The target was a bacterial protein containing a PIN domain, a fold commonly found in ribonucleases. The site was an exposed loop and the largely hydrophobic helical surface beside it.

Target sequence: MLLLDTCTLLWLVLDQDKLSARAKEAIQKNRASLFVSGISGFEVALLVKKGQLQLPISPNLWMQNCLRLHGLGEIPISIEVASQSVFLKEIHKDPADRFIIATAIANKLSILTPDKKIAEYSHVKVIW

Starting binder, an 86-residue minibinder: DELRRETLHVFSFAIRARRELRARGDERALARLERVLREQGFGSEEELRRGRDRVRRDGVSEAARRFFDAMADASLKLAVLRRFNQ

Structure prediction before any mutation:
């Protein structure tokens, strides 16, 4: 069961050449068990607000299309995840990435991400 | 209403995205966008502007609705990522 970070989601949708060979293999082997966190919806919307991502439709509808067309499940942000993210070691400081890390820990997921700082967390398995 | 606002946004996105993709030389992304625009009868910037003006003035026609639906269906491939940092 794999949790995609927002970067990996964007590359899966927009530029699959940026995915590593190992990431592509993991996606193929886990097609029925791919997930994204609700925090990726926040991150996509923020990229749109900042002008770094332009979408033809709302971020919400675009994300729903991503889930549908790529067979991704959404993991909502729980109180457990939100509160636990605050107490993670200060290896990674970005709140959104800390939500993704806490989501993976709480749900026993491997994270599909190029981010080497996430791999430094002892309770998290990273694939790239 | 919400549909009118969303449809106006799609026209505005098409104008802005075409200009940006052309300016940065992203021929693959430009071709994807232009294919959808041509198929829907909005292949030129003039056609896009007239279509947007008609929606502002008269609301969402069937042609404008089909254009919105086509852009929404293709939306994953039509996103324009300017910069992305972890």

All structures and binding effects described here were computed, and none was measured at the bench.

In the starting model, the binder's first helix lay against target loop residues Q54, L55 and P56, while its fourth helix reached I57, W62, N65 and their neighbors. In the binder's tail, V80 and R82 paired backbone to backbone with target Q54 and Q52. This binder served as the initial working design.

The first variant was F13M/F84E. Binder F13 had packed against target Q54, L55 and P56, and F84, in the tail, against target L47. With both substitutions, the binder was predicted to hold the target about as firmly, and they were not kept. M13 only grazed target L55 and P56, and E84 found no stable partner. Binder H9 lost its hydrogen bond to the target L55 backbone, while binder E6 gained one to target S58, so losses and gains may have offset each other.

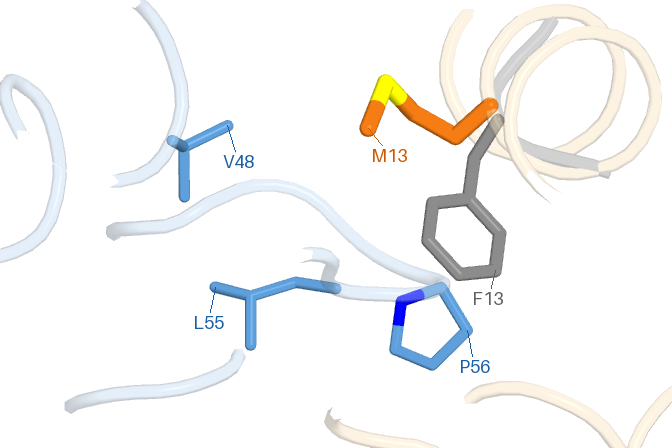
F13M near target V48, L55 and P56, with the old binder laid onto the new pose; old side chains are gray, new ones orange and target residues blue. Throughout, dashed lines are the polar contacts of just the one model drawn; some don't hold up in repeat predictions, and the text doesn't count them.

L78M changed a fourth-helix leucine that had only brushed target Q54 and P56. My guess from the prediction was that it weakened binding, and it was dropped. The variant had no reliable pose, which the leucine's sparse contacts did not explain.

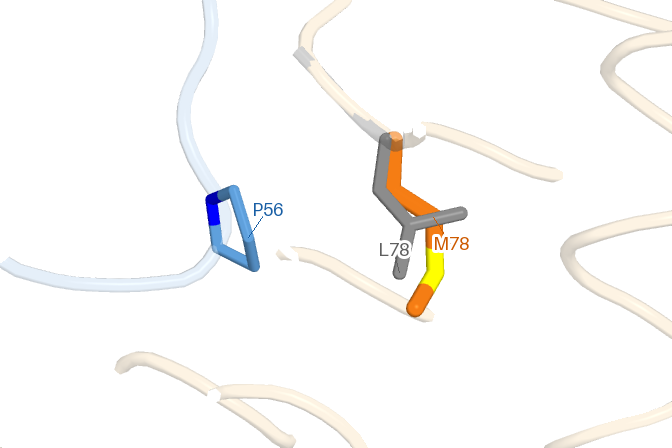
L78M beside target P56.

F13I replaced the binder ring lying on target Q54, L55 and P56. As long as it was included, the binder was expected to fall far short of the working design, so F13 stayed. No convincing pose emerged. Isoleucine branches right beside the backbone and may have fitted this loop less well than a flat ring or a flexible methionine.

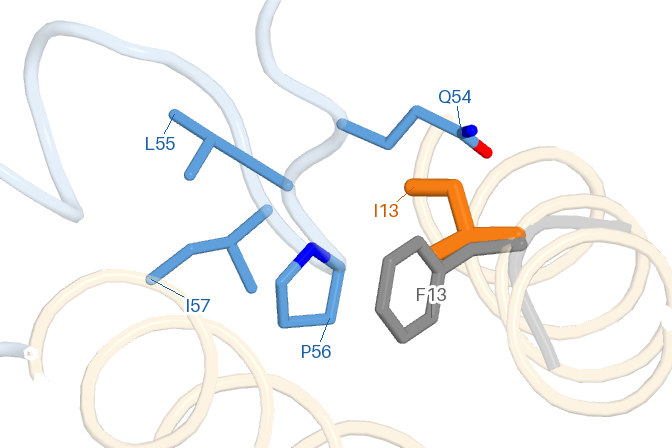
F13I near target Q54, L55, P56 and I57, with the variant laid onto the earlier design's pose.

V10I/F84Y altered binder V10, which had grazed target P56 from the first helix, and F84, which had rested on target L47. When the pair was introduced, the modelled complex was about as tight, and neither was retained. I10 packed on target P56, while Y84 spread over target T6, C7, L10 and L47 and hydrogen-bonded to the C7 backbone. However, binder A72 and S75 lost their hydrogen bonds to target N65, perhaps cancelling any gain.

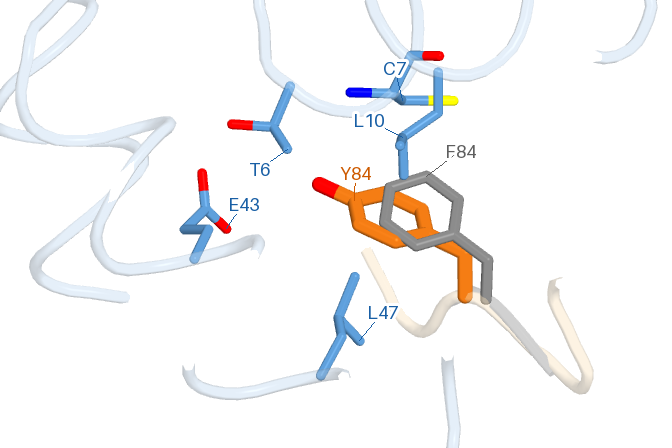
F84Y among target T6, C7, L10, E43 and L47.

F13Y added a hydroxyl to the binder ring covering target Q54, L55 and P56. With it, the binder held the target about as firmly in the prediction, and the working design stood. Tyrosine kept the same partners, suggesting that the ring did the packing and the hydroxyl added little.

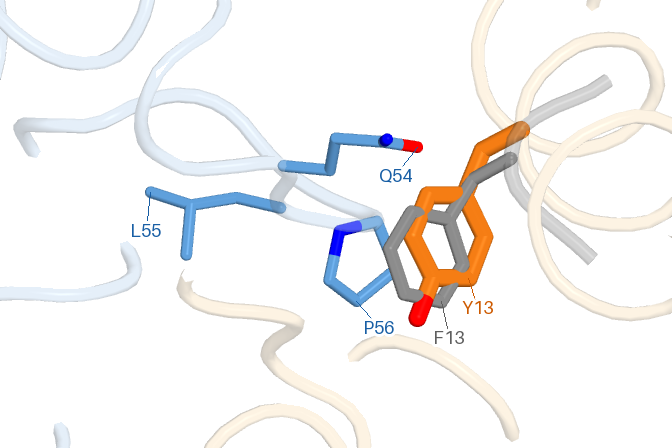
F13Y against target Q54, L55 and P56.

R83Q removed a positive charge from the binder's tail, where the arginine had made only glancing contact with target Q52. My reading of the model was that binding remained essentially unchanged, and R83 stayed. Glutamine touched the same residue just as lightly, so the charge seemed dispensable.

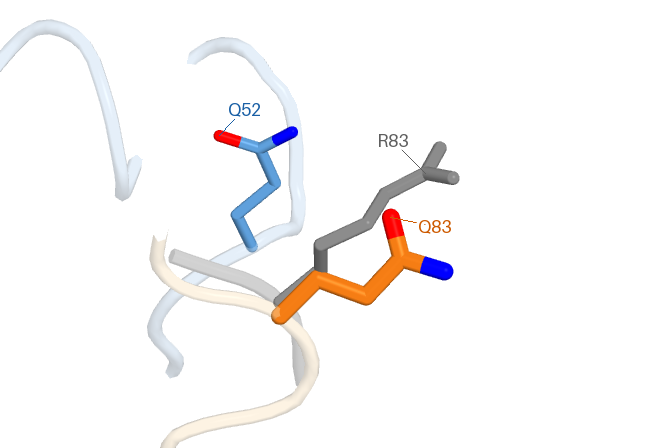
R83Q beside target Q52.

L78Y put an aromatic ring in place of the binder leucine that skimmed target Q54 and P56. Carrying it, the binder was expected to underperform the working design, and it was set aside. As with methionine, the pose was uncertain. Leucine may have supported the binder's own fold, but the interface contacts gave no answer.

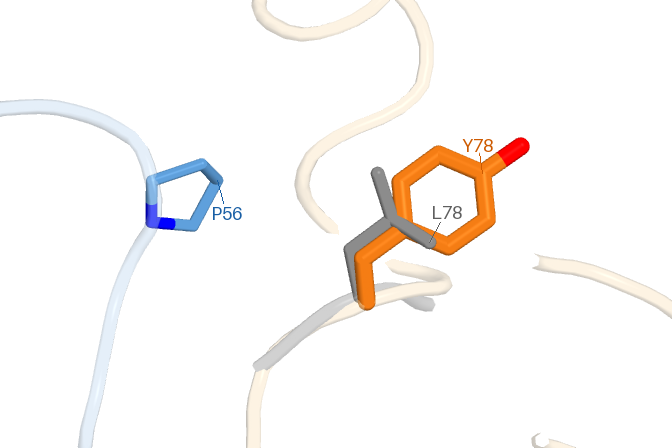
L78Y near target P56.

L76N fell near the end of the fourth helix, where the binder's leucine had packed against target V13, N65, C66 and L69. When it was introduced, the predicted complex was tighter, and this variant became the working design. N76 packed only on target V13 and L69. Gaining with a smaller, polar residue on a mostly hydrophobic patch suggested that leucine had been somewhat too bulky.

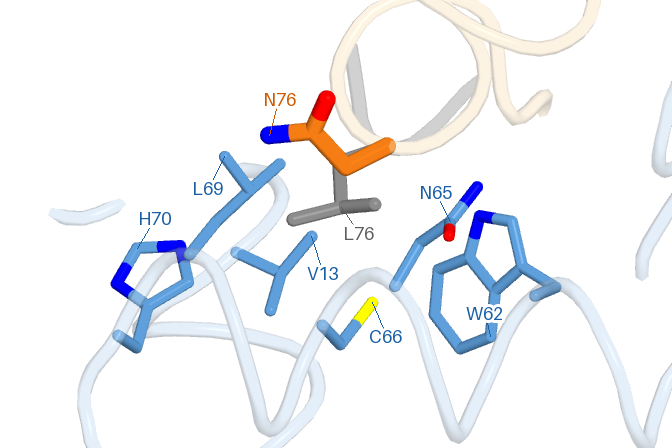
L76N among target V13, W62, N65, C66, L69 and H70.

L81Q changed a binder tail leucine that had rested on target L14 and L53. With glutamine there, the binder was modelled as holding the target less firmly, so L81 stayed. Q81 reached the same leucines, but they offered its amide no side-chain hydrogen bonds, probably leaving the cost of shedding water unpaid.

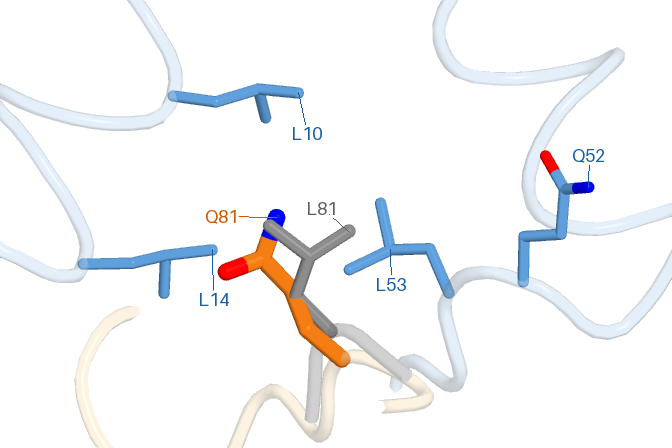
L81Q among target L10, L14, Q52 and L53.

N76F replaced the new binder asparagine, which touched target V13 and L69. Going by the prediction, my guess was that it weakened binding, and N76 was kept. The ring packed only on target L69, consistent with a spot too confined for a large side chain.

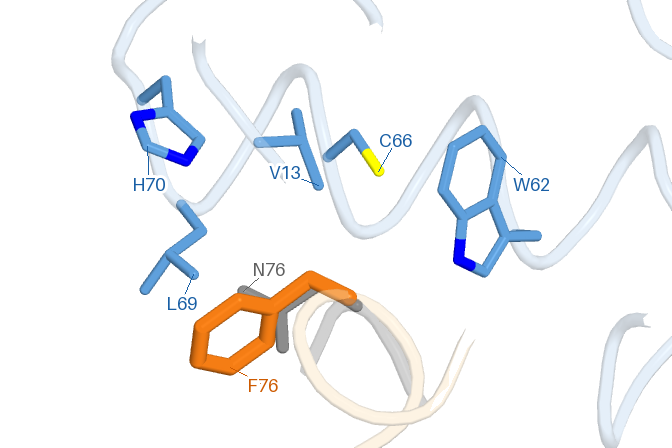
N76F near target V13, W62, C66, L69 and H70.

V10Y/S75I enlarged two binder residues. V10 had grazed target P56, while S75 had packed on target P56 and I57 and hydrogen-bonded to N65 through its side chain and to W62 through its backbone. With both included, the binder was expected to trail the working design by a wide margin, and they were discarded. There was no dependable pose. Crowding around target P56 was plausible, but neither substitution could be singled out.

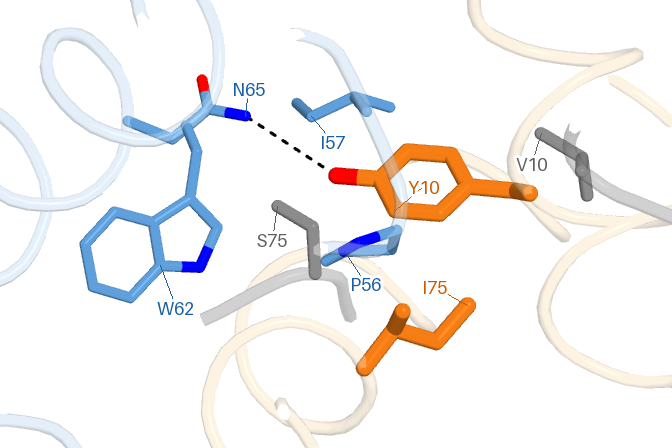
S75I and V10Y with target P56, I57, W62 and N65.

A17L lengthened a first-helix alanine that had just reached target Q54. When it was introduced, the computed complex was weaker, so A17 stayed. L17 made no lasting target contact. Binder E20 lost its hydrogen bond to target Q54, although binder R82 gained one, and binder S75 lost its bond to target N65. The added bulk may have shifted how the binder sat.

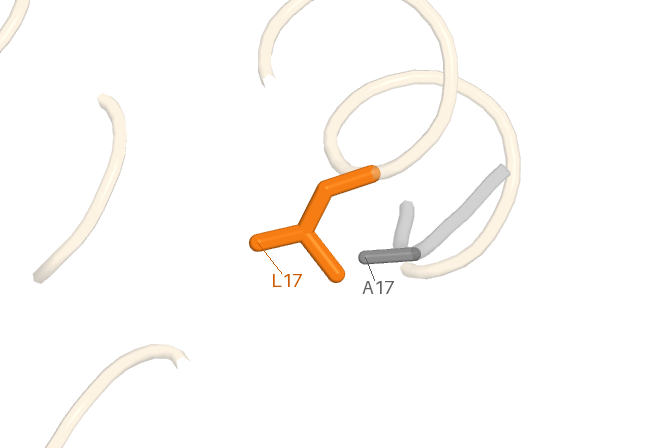
A17L, with no target residue close enough to be drawn.

R16I changed the neighboring binder residue, also in faint contact with target Q54. With it, the binder was predicted to grip the target about as firmly, and it was not adopted. Isoleucine brushed the same glutamine, suggesting that little depended on this side chain at that stage.

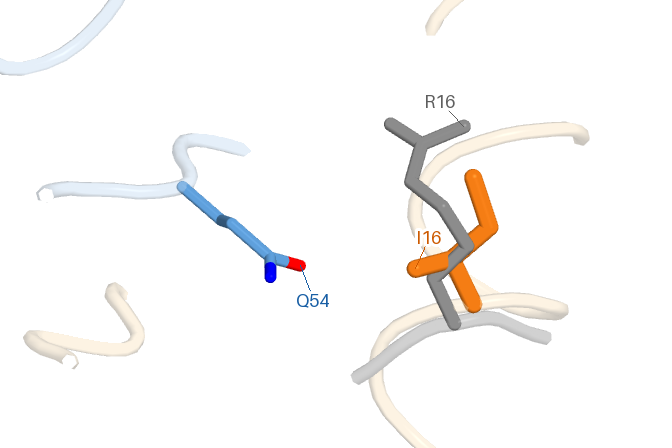
R16I beside target Q54.

V10A/N76F shortened the binder valine grazing target P56 and enlarged the asparagine on target V13 and L69. I took the prediction to mean weaker binding, and the pair was dropped. A10 still grazed target P56, on which binder M71 now packed, and F76 again packed only on target L69. Since N76F had been unfavorable alone, it could have accounted for the loss.

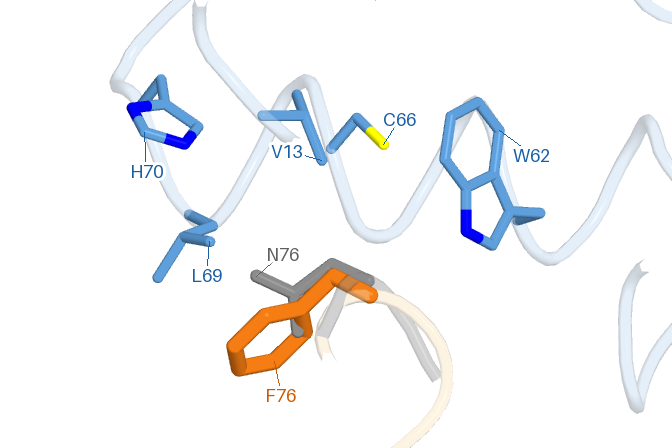
N76F, in the paired variant, near target V13, W62, C66, L69 and H70.

S75V removed the hydroxyl from the binder serine that packed on target P56 and I57 and bonded to W62 and N65. As long as it was present, the binder was expected to underperform the working design, so S75 stayed. V75 kept the backbone bond to target W62 and packed on I57, W62 and N65, but lost the bond to N65 and the packing on P56. Binder A79 came off target W62, while binder E6 gained contacts with target S58 and L61. A branched, nonpolar side chain seemed to fit this central position less well than serine.

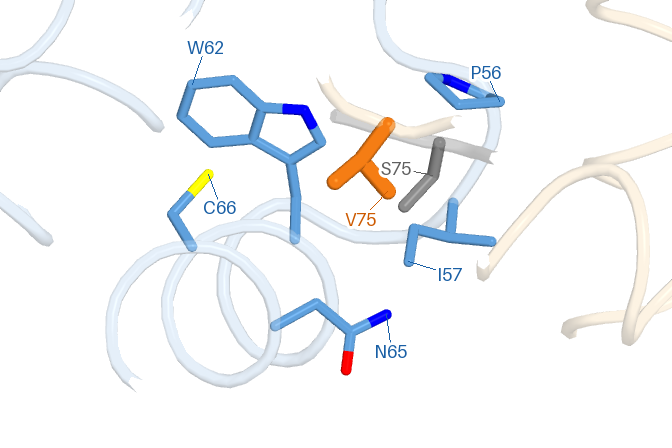
S75V among target P56, I57, W62, N65 and C66.

V10A/F68Y combined the shortening of binder V10, beside target P56, with a hydroxyl on binder F68, which had packed on target I57 from the fourth helix. When both were introduced, the predicted complex was tighter, and both entered the working design. A10 and Y68 kept their predecessors' contacts, and binder M71 settled on target P56. That contact appeared in both variants containing V10A, hinting that alanine made room for it, though the gain could not be assigned to either substitution.

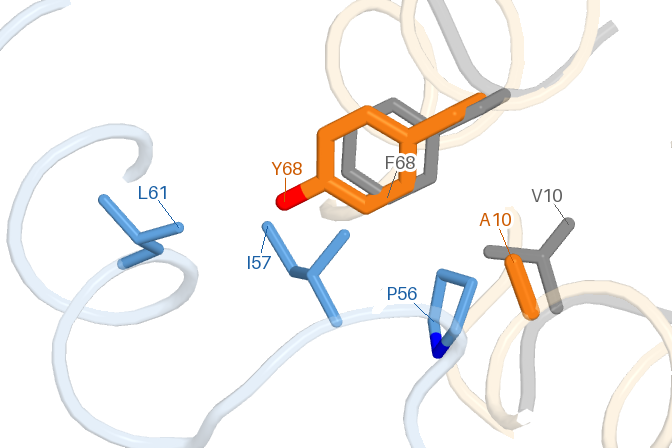
F68Y and V10A with target P56, I57 and L61.

N76P changed the binder asparagine that by then packed only on target L69. With proline, the binder was predicted to hold the target much more firmly, and this became the working design. P76 packed on target N65, C66 and L69. Its compact, nonpolar ring probably fitted the patch without the bulk of leucine or phenylalanine. Proline usually disrupts helices, but this close to the helix end it may have helped set the turn into the tail.

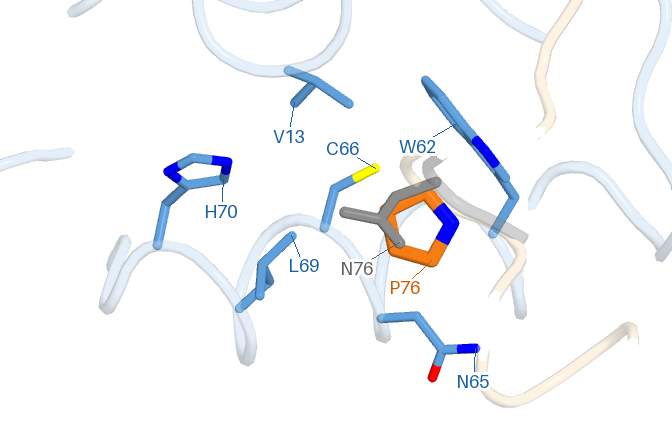
N76P among target V13, W62, N65, C66, L69 and H70.

A72F/F84Y changed binder A72, which had packed on target I57 with its backbone bonded to target N65, and F84, which no longer had a stable target contact. With the pair included, the binder was expected to track the working design closely, and neither was kept. F72 preserved the alanine's contacts and added packing on target L61 and N65, while Y84 lay on target C7, L10 and L47. These contacts may have been too peripheral to matter.

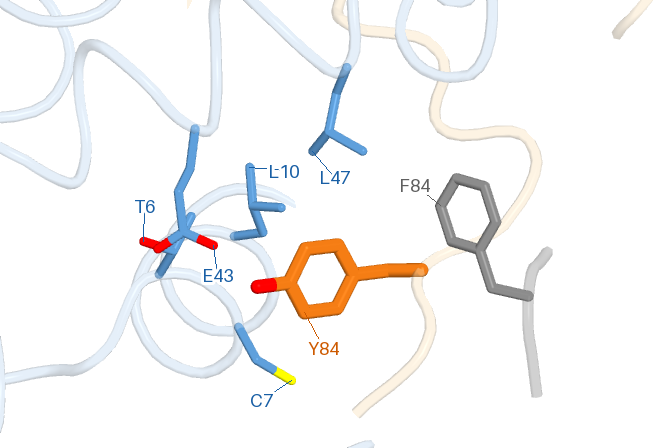
F84Y near target T6, C7, L10, E43 and L47, with the old binder laid onto the new pose.

The best design overall carried V10A/F68Y/L76P, having reached proline by way of asparagine. It had a confidently modelled interface and was predicted to bind far better than the starting binder.

Final sequence: DELRRETLHAFSFAIRARRELRARGDERALARLERVLREQGFGSEEELRRGRDRVRRDGVSEAARRFYDAMADASPKLAVLRRFNQ

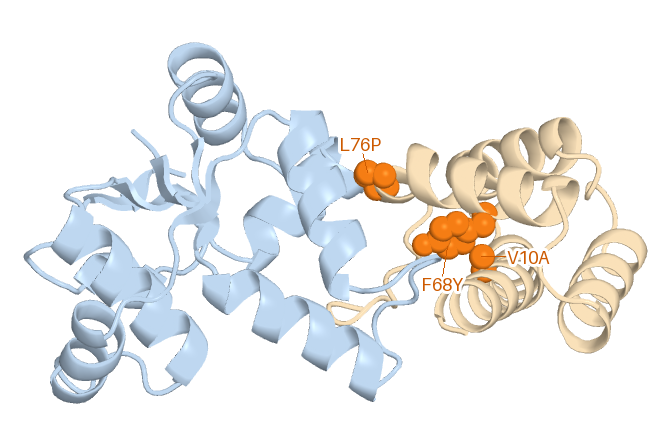
The whole final complex, with the target pale blue, the binder pale orange and the side chains that differ from the start shown as orange spheres.

The predictions favored a binder that enclosed the target's Q52 to I57 loop and fitted compact residues against the neighboring helices. The clearest preference was for proline at binder position 76, on target N65, C66 and L69. Beside it, they favored a small, polar serine at 75, bonded to target W62 and N65, and a hydrophobic leucine at 81, on target L53. Binder position 13 took phenylalanine or tyrosine over target Q54 to P56, and A10 with Y68 was favored as a pair, with M71 on target P56 and Y68 on I57. The final model also retained the tail's backbone pairing through binder V80 and R82, and hydrogen bonds from binder H9 and E20 to the target loop, though none of these positions was varied.

The predictions argued against isoleucine at binder position 13, leucine at 17, valine at 75, phenylalanine at 76, methionine or tyrosine at 78, and glutamine at 81. The changes tried at 16, 72, 83 and 84 came in variants with little predicted effect, even when they added contacts, so a close fit at the center appeared to count for more than a wider interface.